# Side-chain swaps in an antibody Fv against a DUF1488 protein

The target was a DUF1488 domain-containing protein from the pseudomallei group.

Target sequence: MSVMKISFPQDPPPEYCARDLVVAFPALVDGEYVQCAITAEALEDHFGAASLKEDDLLTAFDLHRGKIEHAARRMLDEIGGKPVLLHSGFFRFLYE

Starting Fv: VH: QITLKESGPTLVKPTQTLTLTCTVSGFSLTDYGVHWIRQPPGKALEWLGVIWSDGDTAYNAAFMSRLTITKDNSKNQVVLTMNNMDPVDTATYYCARDSAVTLGFAYWGQGTLVTVSS VL: DIQMTQSPSSLSASVGDRVTITCKASQDISGYLAWYQQKPGKAPKLLIYDASKRHTGVPDRFSGSGYGTDFTFTISSLQPEDIATYFCQQTLSVHGTFGQGTKLEIK

Predicted starting complex, target first:
Amino acid sequence: MSVMKISFPQDPPPEYCARDLVVAFPALVDGEYVQCAITAEALEDHFGAASLKEDDLLTAFDLHRGKIEHAARRMLDEIGGKPVLLHSGFFRFLYE
Amino acid sequence: QITLKESGPTLVKPTQTLTLTCTVSGFSLTDYGVHWIRQPPGKALEWLGVIWSDGDTAYNAAFMSRLTITKDNSKNQVVLTMNNMDPVDTATYYCARDSAVTLGFAYWGQGTLVTVSS
Amino acid sequence: DIQMTQSPSSLSASVGDRVTITCKASQDISGYLAWYQQKPGKAPKLLIYDASKRHTGVPDRFSGSGYGTDFTFTISSLQPEDIATYFCQQTLSVHGTFGQGTKLEIK
């Protein structure tokens, strides 16, 4: 029903979180941060990360940022602007 | 090693303009935004504004009429300018960098106390 | 704006005591809450983010909990070096709002 204004700010830039094995990247939803992340496994499985090392994960993210942000946007719309974690399984259905 | 350091005058007279410089190292201003936050003695921290990596700014509405944040990417410097200083603006001024992981401020300068008095 | 109300404003405790500080948000902020330690004359130090996650290098005696509007910060066994003022911050919005602080002293 509501139309959310979703953007992906350049700042702070995507950042590897070793604790959770994700690359974190915030969205702005109606002027408020919503945490988004993509798993290291999803980056390796679907976005060509050469390894699970931080530099390789961030490189894969940067090369495919548009697709990853688009997936995050679709999920934010679907779950009403709540935090999003993009797993490998999500991409299996979306991008075959 | 990520560091930020504030520099500038410690005493300013009422109605004068304050100019503070934040010098950063360990990261690029083309990649990260830098925030300014102040703390009046014995009071809460107040967010003043941010300059983003692309040069866009956002300001706390309470200050936006007299506050300007600029930067020089090649010098690793972010500059706060605040016009028409008043004794209530006496505070310690900090620059800080945020984080995509924490969304809070993981990196702070040491701060500089600015006193506004005759 | 989202207002953050901390209690108590000051607290005196003995070494070894469990210390609890609370923070209340004026609206639902989910888990977007940070806790900072600030020693006199020093910049704030990030201790806890996402309400409950310890920042790198933070001792495990520091913990946080809560979701929505009511949040708790705990020091499980107070140490002499923990004398400081502690602040919460909502991290939901771009320019997060800070609590007024809790000054912690040793008896």

All structures and effects on binding reported here came from computation, not experiment.

## HC CDR3, LC CDR3 and neighbouring contacts

The first variant carried L103Y in the heavy chain (HC; the light chain is LC, and each chain is numbered sequentially). HC Leu103, in CDR3, lay against target Pro26 and Tyr33. The binding prediction for this swap was a large loss relative to the starting Fv, which remained the template. The complex could not be modelled reliably; tyrosine may have been too large for the space that leucine filled.

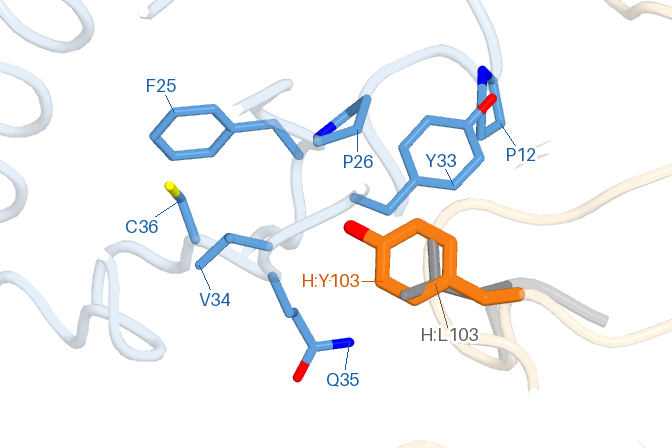
HC L103Y is shown near target Pro26, Tyr33 and Gln35, with the old side chain in gray, the new one in orange and target residues in blue. Only one of the repeated predictions is pictured each time, with dashes for its possible hydrogen bonds; the text goes by what most predictions agree on, which may be fewer bonds.

The next variant combined HC Y32K with HC L103I. HC Tyr32, in CDR1, rested on target Pro13, and HC Leu103 on target Pro26 and Tyr33. This variant was predicted to bind far worse than the template. No dependable binding geometry emerged. Losing an aromatic ring against proline or moving the branch point at HC 103 could each have spoiled the fit, but the swaps were not tested separately.

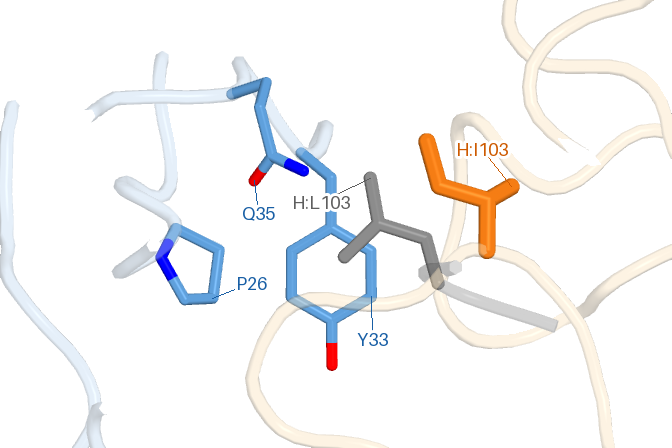
HC L103I is shown beside target Pro26, Tyr33 and Gln35, with the variant superimposed on the template's pose.

LC L92S and LC S93R were made together in CDR3. LC Leu92 touched target Glu32 and shared a backbone hydrogen bond with target Tyr33, while LC Ser93 only grazed those residues. With both swaps applied, predicted binding went up, and the variant became the template. LC Ser92 kept the backbone bond, and LC Arg93 lay along target Glu32 and formed a salt bridge with it. HC Ala100 gained contact with target Ala24 and Pro26, while HC Val101 lost a backbone bond to target Gln35. The new charge pair plausibly helped, although neither swap could be credited alone.

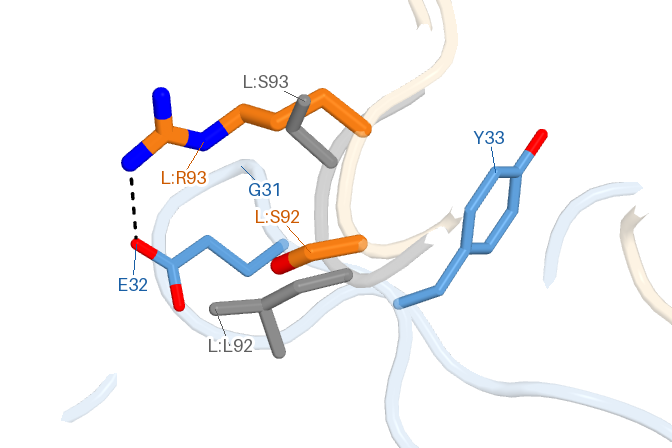
LC L92S and LC S93R are shown with target Gly31, Glu32 and Tyr33.

HC R97H replaced an arginine at the base of CDR3 that made only marginal contact with target Glu15. The computed effect on binding was strongly negative. The model gave no trustworthy placement of the Fv. The arginine may have supported the loop's shape or supplied useful positive charge near the glutamate, roles that a shorter, mostly neutral histidine would fill poorly.

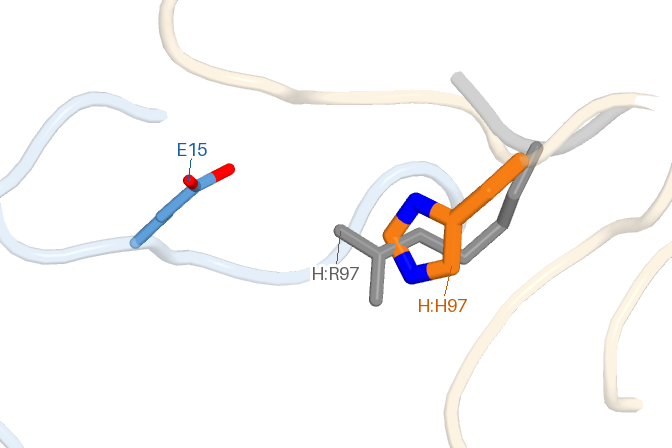
HC R97H is shown with target Glu15.

HC V101L lengthened a CDR3 side chain that sat against target Glu15 and Cys17. In predicted binding, the variant underperformed the template. Leucine kept both contacts and made backbone hydrogen bonds to target Glu15 and Gln35, and LC Arg54 gained one to target Arg19. However, HC Ala100 came away from target Ala24 and Pro26, suggesting that the larger residue disturbed its neighbour's packing.

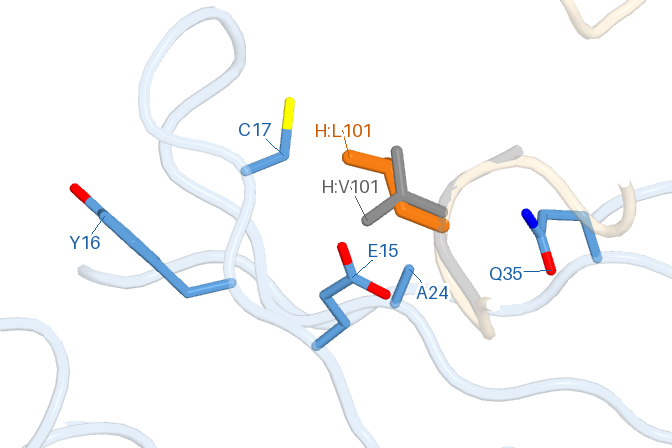
HC V101L is shown among target Glu15, Cys17, Ala24 and Gln35.

HC D98L removed a negative charge from a CDR3 position that touched target Pro12. The binding prediction was a gain, and the swap joined the template. Leucine reached both Pro12 and Tyr33 of the target. HC Ser53 gained contact with target Asp11 and HC Val101 recovered its bond to target Gln35, although HC Ala100 lost target Ala24. A hydrophobic side chain probably suited the two rings better than a carboxylate, which is costly to shield from water.

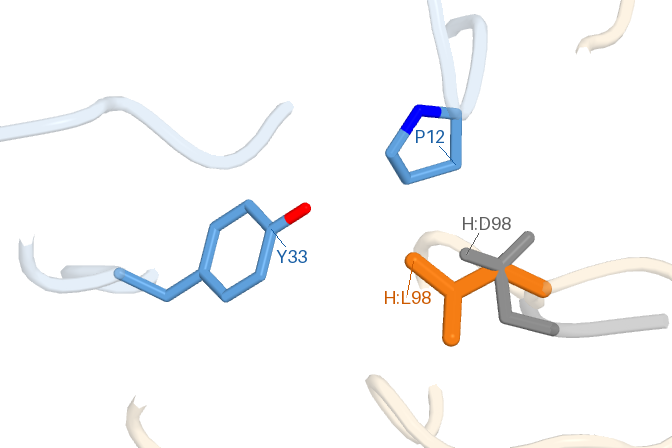
HC D98L is shown with target Pro12 and Tyr33.

LC V94I added one carbon to a CDR3 residue resting on target Tyr33. The variant was expected to bind much worse than the template. Isoleucine contacted target Leu28 instead, the Fv shifted on the target, and HC Leu98 lost target Pro12. The site apparently could not accept the extra bulk without rearranging.

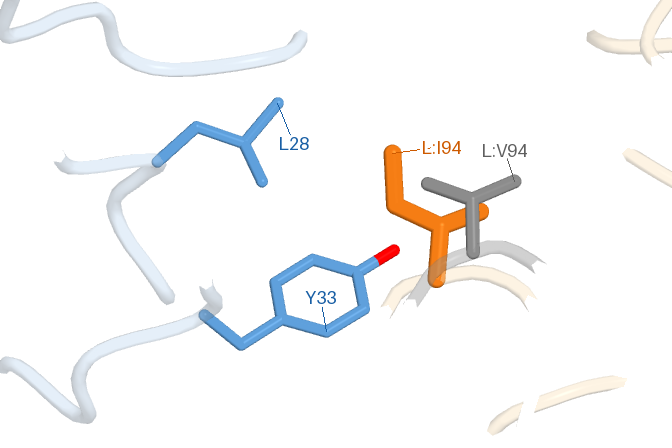
LC V94I is shown with target Leu28 and Tyr33.

HC S99K replaced the CDR3 serine that hydrogen-bonded to target Glu15. With lysine there, predicted binding went down sharply. No reliable complex was obtained, so new contacts could not be assigned. Although lysine complements glutamate in charge, it may have been too long for a site arranged around a short hydroxyl side chain.

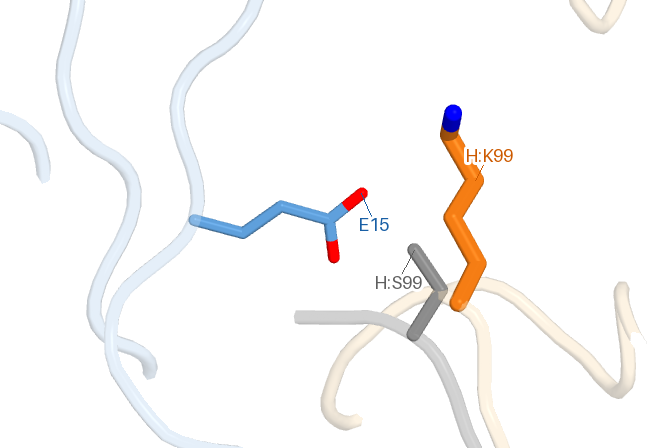
HC S99K is shown near target Glu15, with the variant overlaid on the template's pose.

## The LC framework and surrounding loops

HC Y32R was paired with LC Y49H. HC Tyr32 lay on target Pro13, and the framework residue LC Tyr49 just brushed target Arg19. The modelled effect on binding was strongly negative. HC Arg32 still touched target Pro13 and LC His49 hydrogen-bonded to target Arg19, while HC Ser53 lost its packing against target Asp11. These modest changes did not explain so large a loss or identify the swap responsible.

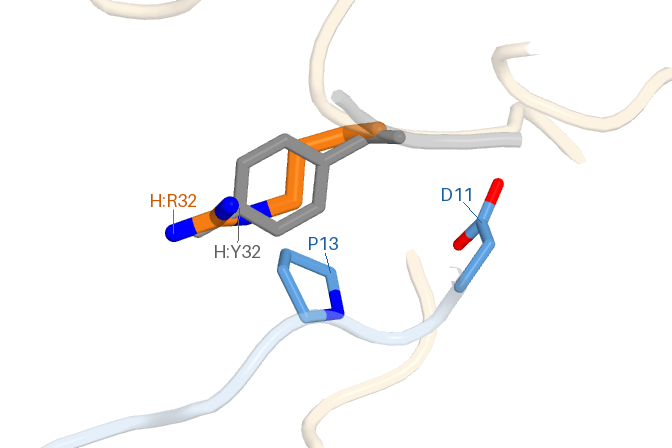
HC Y32R is shown with target Asp11 and Pro13.

LC Y49E was combined with LC T91V. LC Tyr49 and the CDR3 residue LC Thr91 made only glancing contact with target Arg19 and Tyr33, respectively. The pair fell far short of the template in predicted binding. The binding geometry was too uncertain to show whether the glutamate paired with the target arginine. Both variants lacking LC Tyr49 fared badly, which hinted at a structural role for its ring, but each carried a second swap.

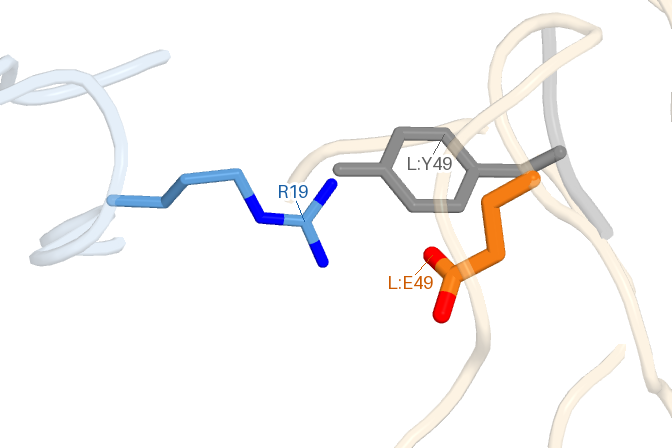
LC Y49E is shown with target Arg19.

## Loops facing the target strands at Glu15 and Tyr33

LC V94L placed leucine at the valine position that contacted target Tyr33. The binding prediction was a loss. Leucine retained that contact, so the contacts offered no clear explanation. Together with the isoleucine result, this suggested that valine's compact shape mattered more than added hydrophobic surface.

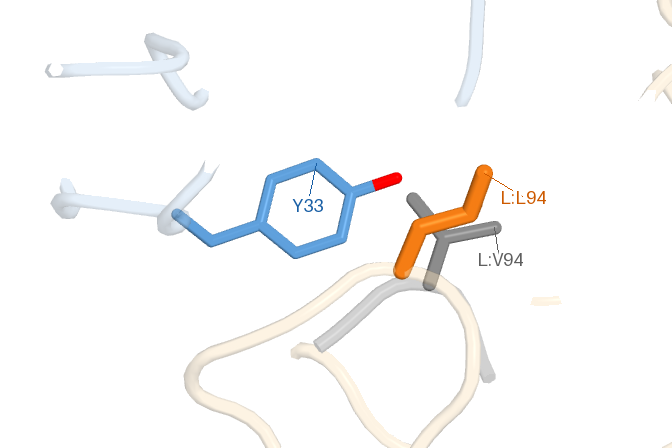
LC V94L is shown with target Tyr33.

HC S99M exchanged the serine bonded to target Glu15 for a long, nonpolar residue. The variant was predicted to bind far worse than the template. Methionine lay against target Glu15 without the hydrogen bond. HC Tyr32 gained contact with target Pro12, but HC Leu98 lost it, and HC Ala100 lost target Pro26. As with lysine, the likely problem was a long side chain where a small polar one had fitted.

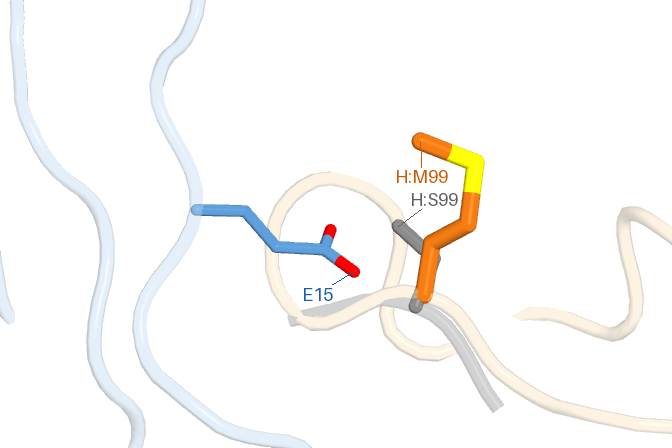
HC S99M is shown with target Glu15.

LC I29F enlarged a CDR1 residue that had no consistent contact with the target. With this swap, predicted binding went up substantially, and the variant became the template. The phenylalanine itself scarcely reached target Glu32. Its neighbour LC Ser30, however, now packed against that glutamate, made a backbone hydrogen bond to it, and bonded to the backbone of target Tyr33. The ring probably acted indirectly, reshaping CDR1 so that the serine met the target strand.

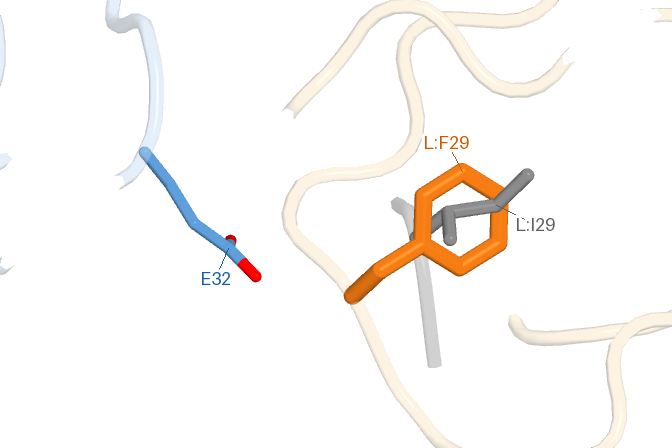
LC I29F is shown with target Glu32.

HC V101P replaced the valine that touched target Glu15 and Cys17 and made a backbone bond to target Gln35. The computed effect on binding was negative. Proline preserved those interactions, but the partners of target Glu15 changed: it lost its hydrogen bond to HC Ser99, gained one to HC Tyr32, and formed a salt bridge with HC Arg97. Proline's constrained backbone may have distorted CDR3 at a cost that the new bonds did not repay.

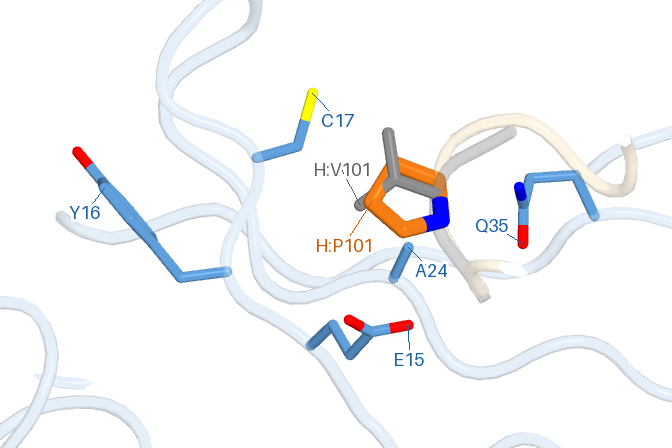
HC V101P is shown among target Glu15, Cys17, Ala24 and Gln35.

LC S30F was made together with LC S92N. LC Ser30 hydrogen-bonded to target Glu32 and Tyr33, and LC Ser92 paired with the backbone of the latter. In predicted binding, the variant trailed the template by a wide margin. LC Asn92 kept the backbone pairing, but LC Phe30 lost the serine's bonds and only skimmed target Val34, Gly81 and Lys82. HC Leu98 lost target Pro12, and HC Ala100 and HC Leu103 lost target Pro26, although HC Leu103 gained target Gln35. Disruption at LC 30 was a plausible cause, but it was not isolated.

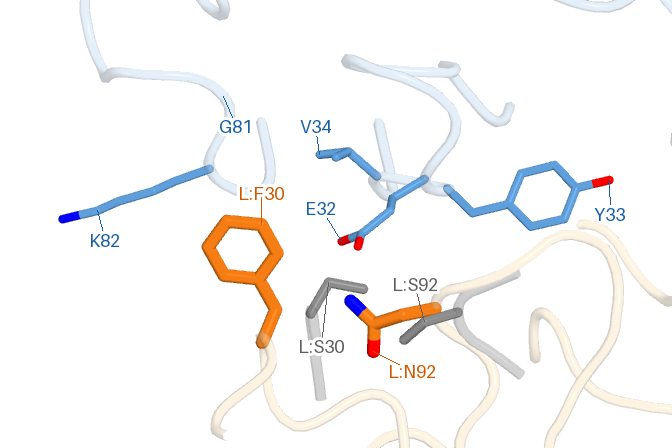
LC S30F and LC S92N are shown with target Glu32, Tyr33, Val34, Gly81 and Lys82.

## The whole interface

The best design carried HC D98L with LC I29F, L92S and S93R, and was predicted to bind far better than the starting Fv. Its interface was modelled with confidence.

Final Fv: VH: QITLKESGPTLVKPTQTLTLTCTVSGFSLTDYGVHWIRQPPGKALEWLGVIWSDGDTAYNAAFMSRLTITKDNSKNQVVLTMNNMDPVDTATYYCARLSAVTLGFAYWGQGTLVTVSS VL: DIQMTQSPSSLSASVGDRVTITCKASQDFSGYLAWYQQKPGKAPKLLIYDASKRHTGVPDRFSGSGYGTDFTFTISSLQPEDIATYFCQQTSRVHGTFGQGTKLEIK

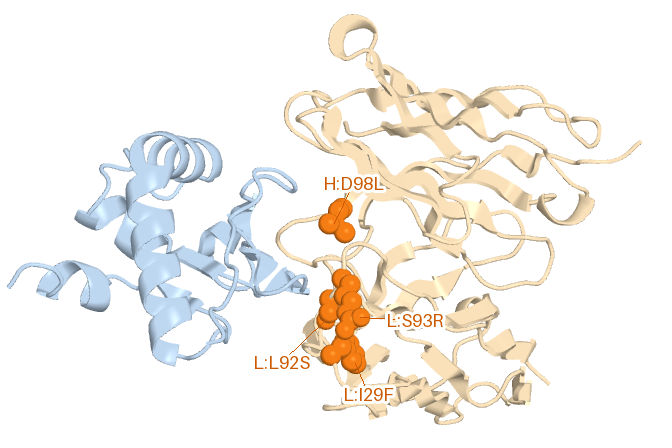
The final complex is shown with the target in pale blue, the Fv in pale orange and the side chains that differ from the start as orange spheres.

The predictions favored hydrophobic cover for the target's prolines and Tyr33. HC Tyr32 covered target Pro13, HC Leu98 and HC Ala100 met target Pro12, and HC Leu103 spanned target Pro26 and Tyr33. Valine was preferred to the alternatives tried at LC 94, against target Tyr33, and at HC 101, against target Glu15 and Cys17.

The favored polar contacts came largely from small residues and backbone groups. HC Gly33 and HC Ser53 bonded to target Asp11, which also lay against HC Trp52. HC Ser99 bonded to target Glu15, while the HC CDR3 backbone and LC Tyr32 held target Gln35. Along target Glu32 and Tyr33, the models preferred LC Ser92 with a positively charged LC Arg93, and LC Ser30 with a bulky LC Phe29 beside it.

The predictions argued against long side chains at HC 99, extra bulk at LC 94, leucine or proline at HC 101, tyrosine at HC 103 and histidine at HC 97. Replacing HC Tyr32, LC Tyr49 or LC Ser30 was also disfavored, though only on the evidence of paired swaps.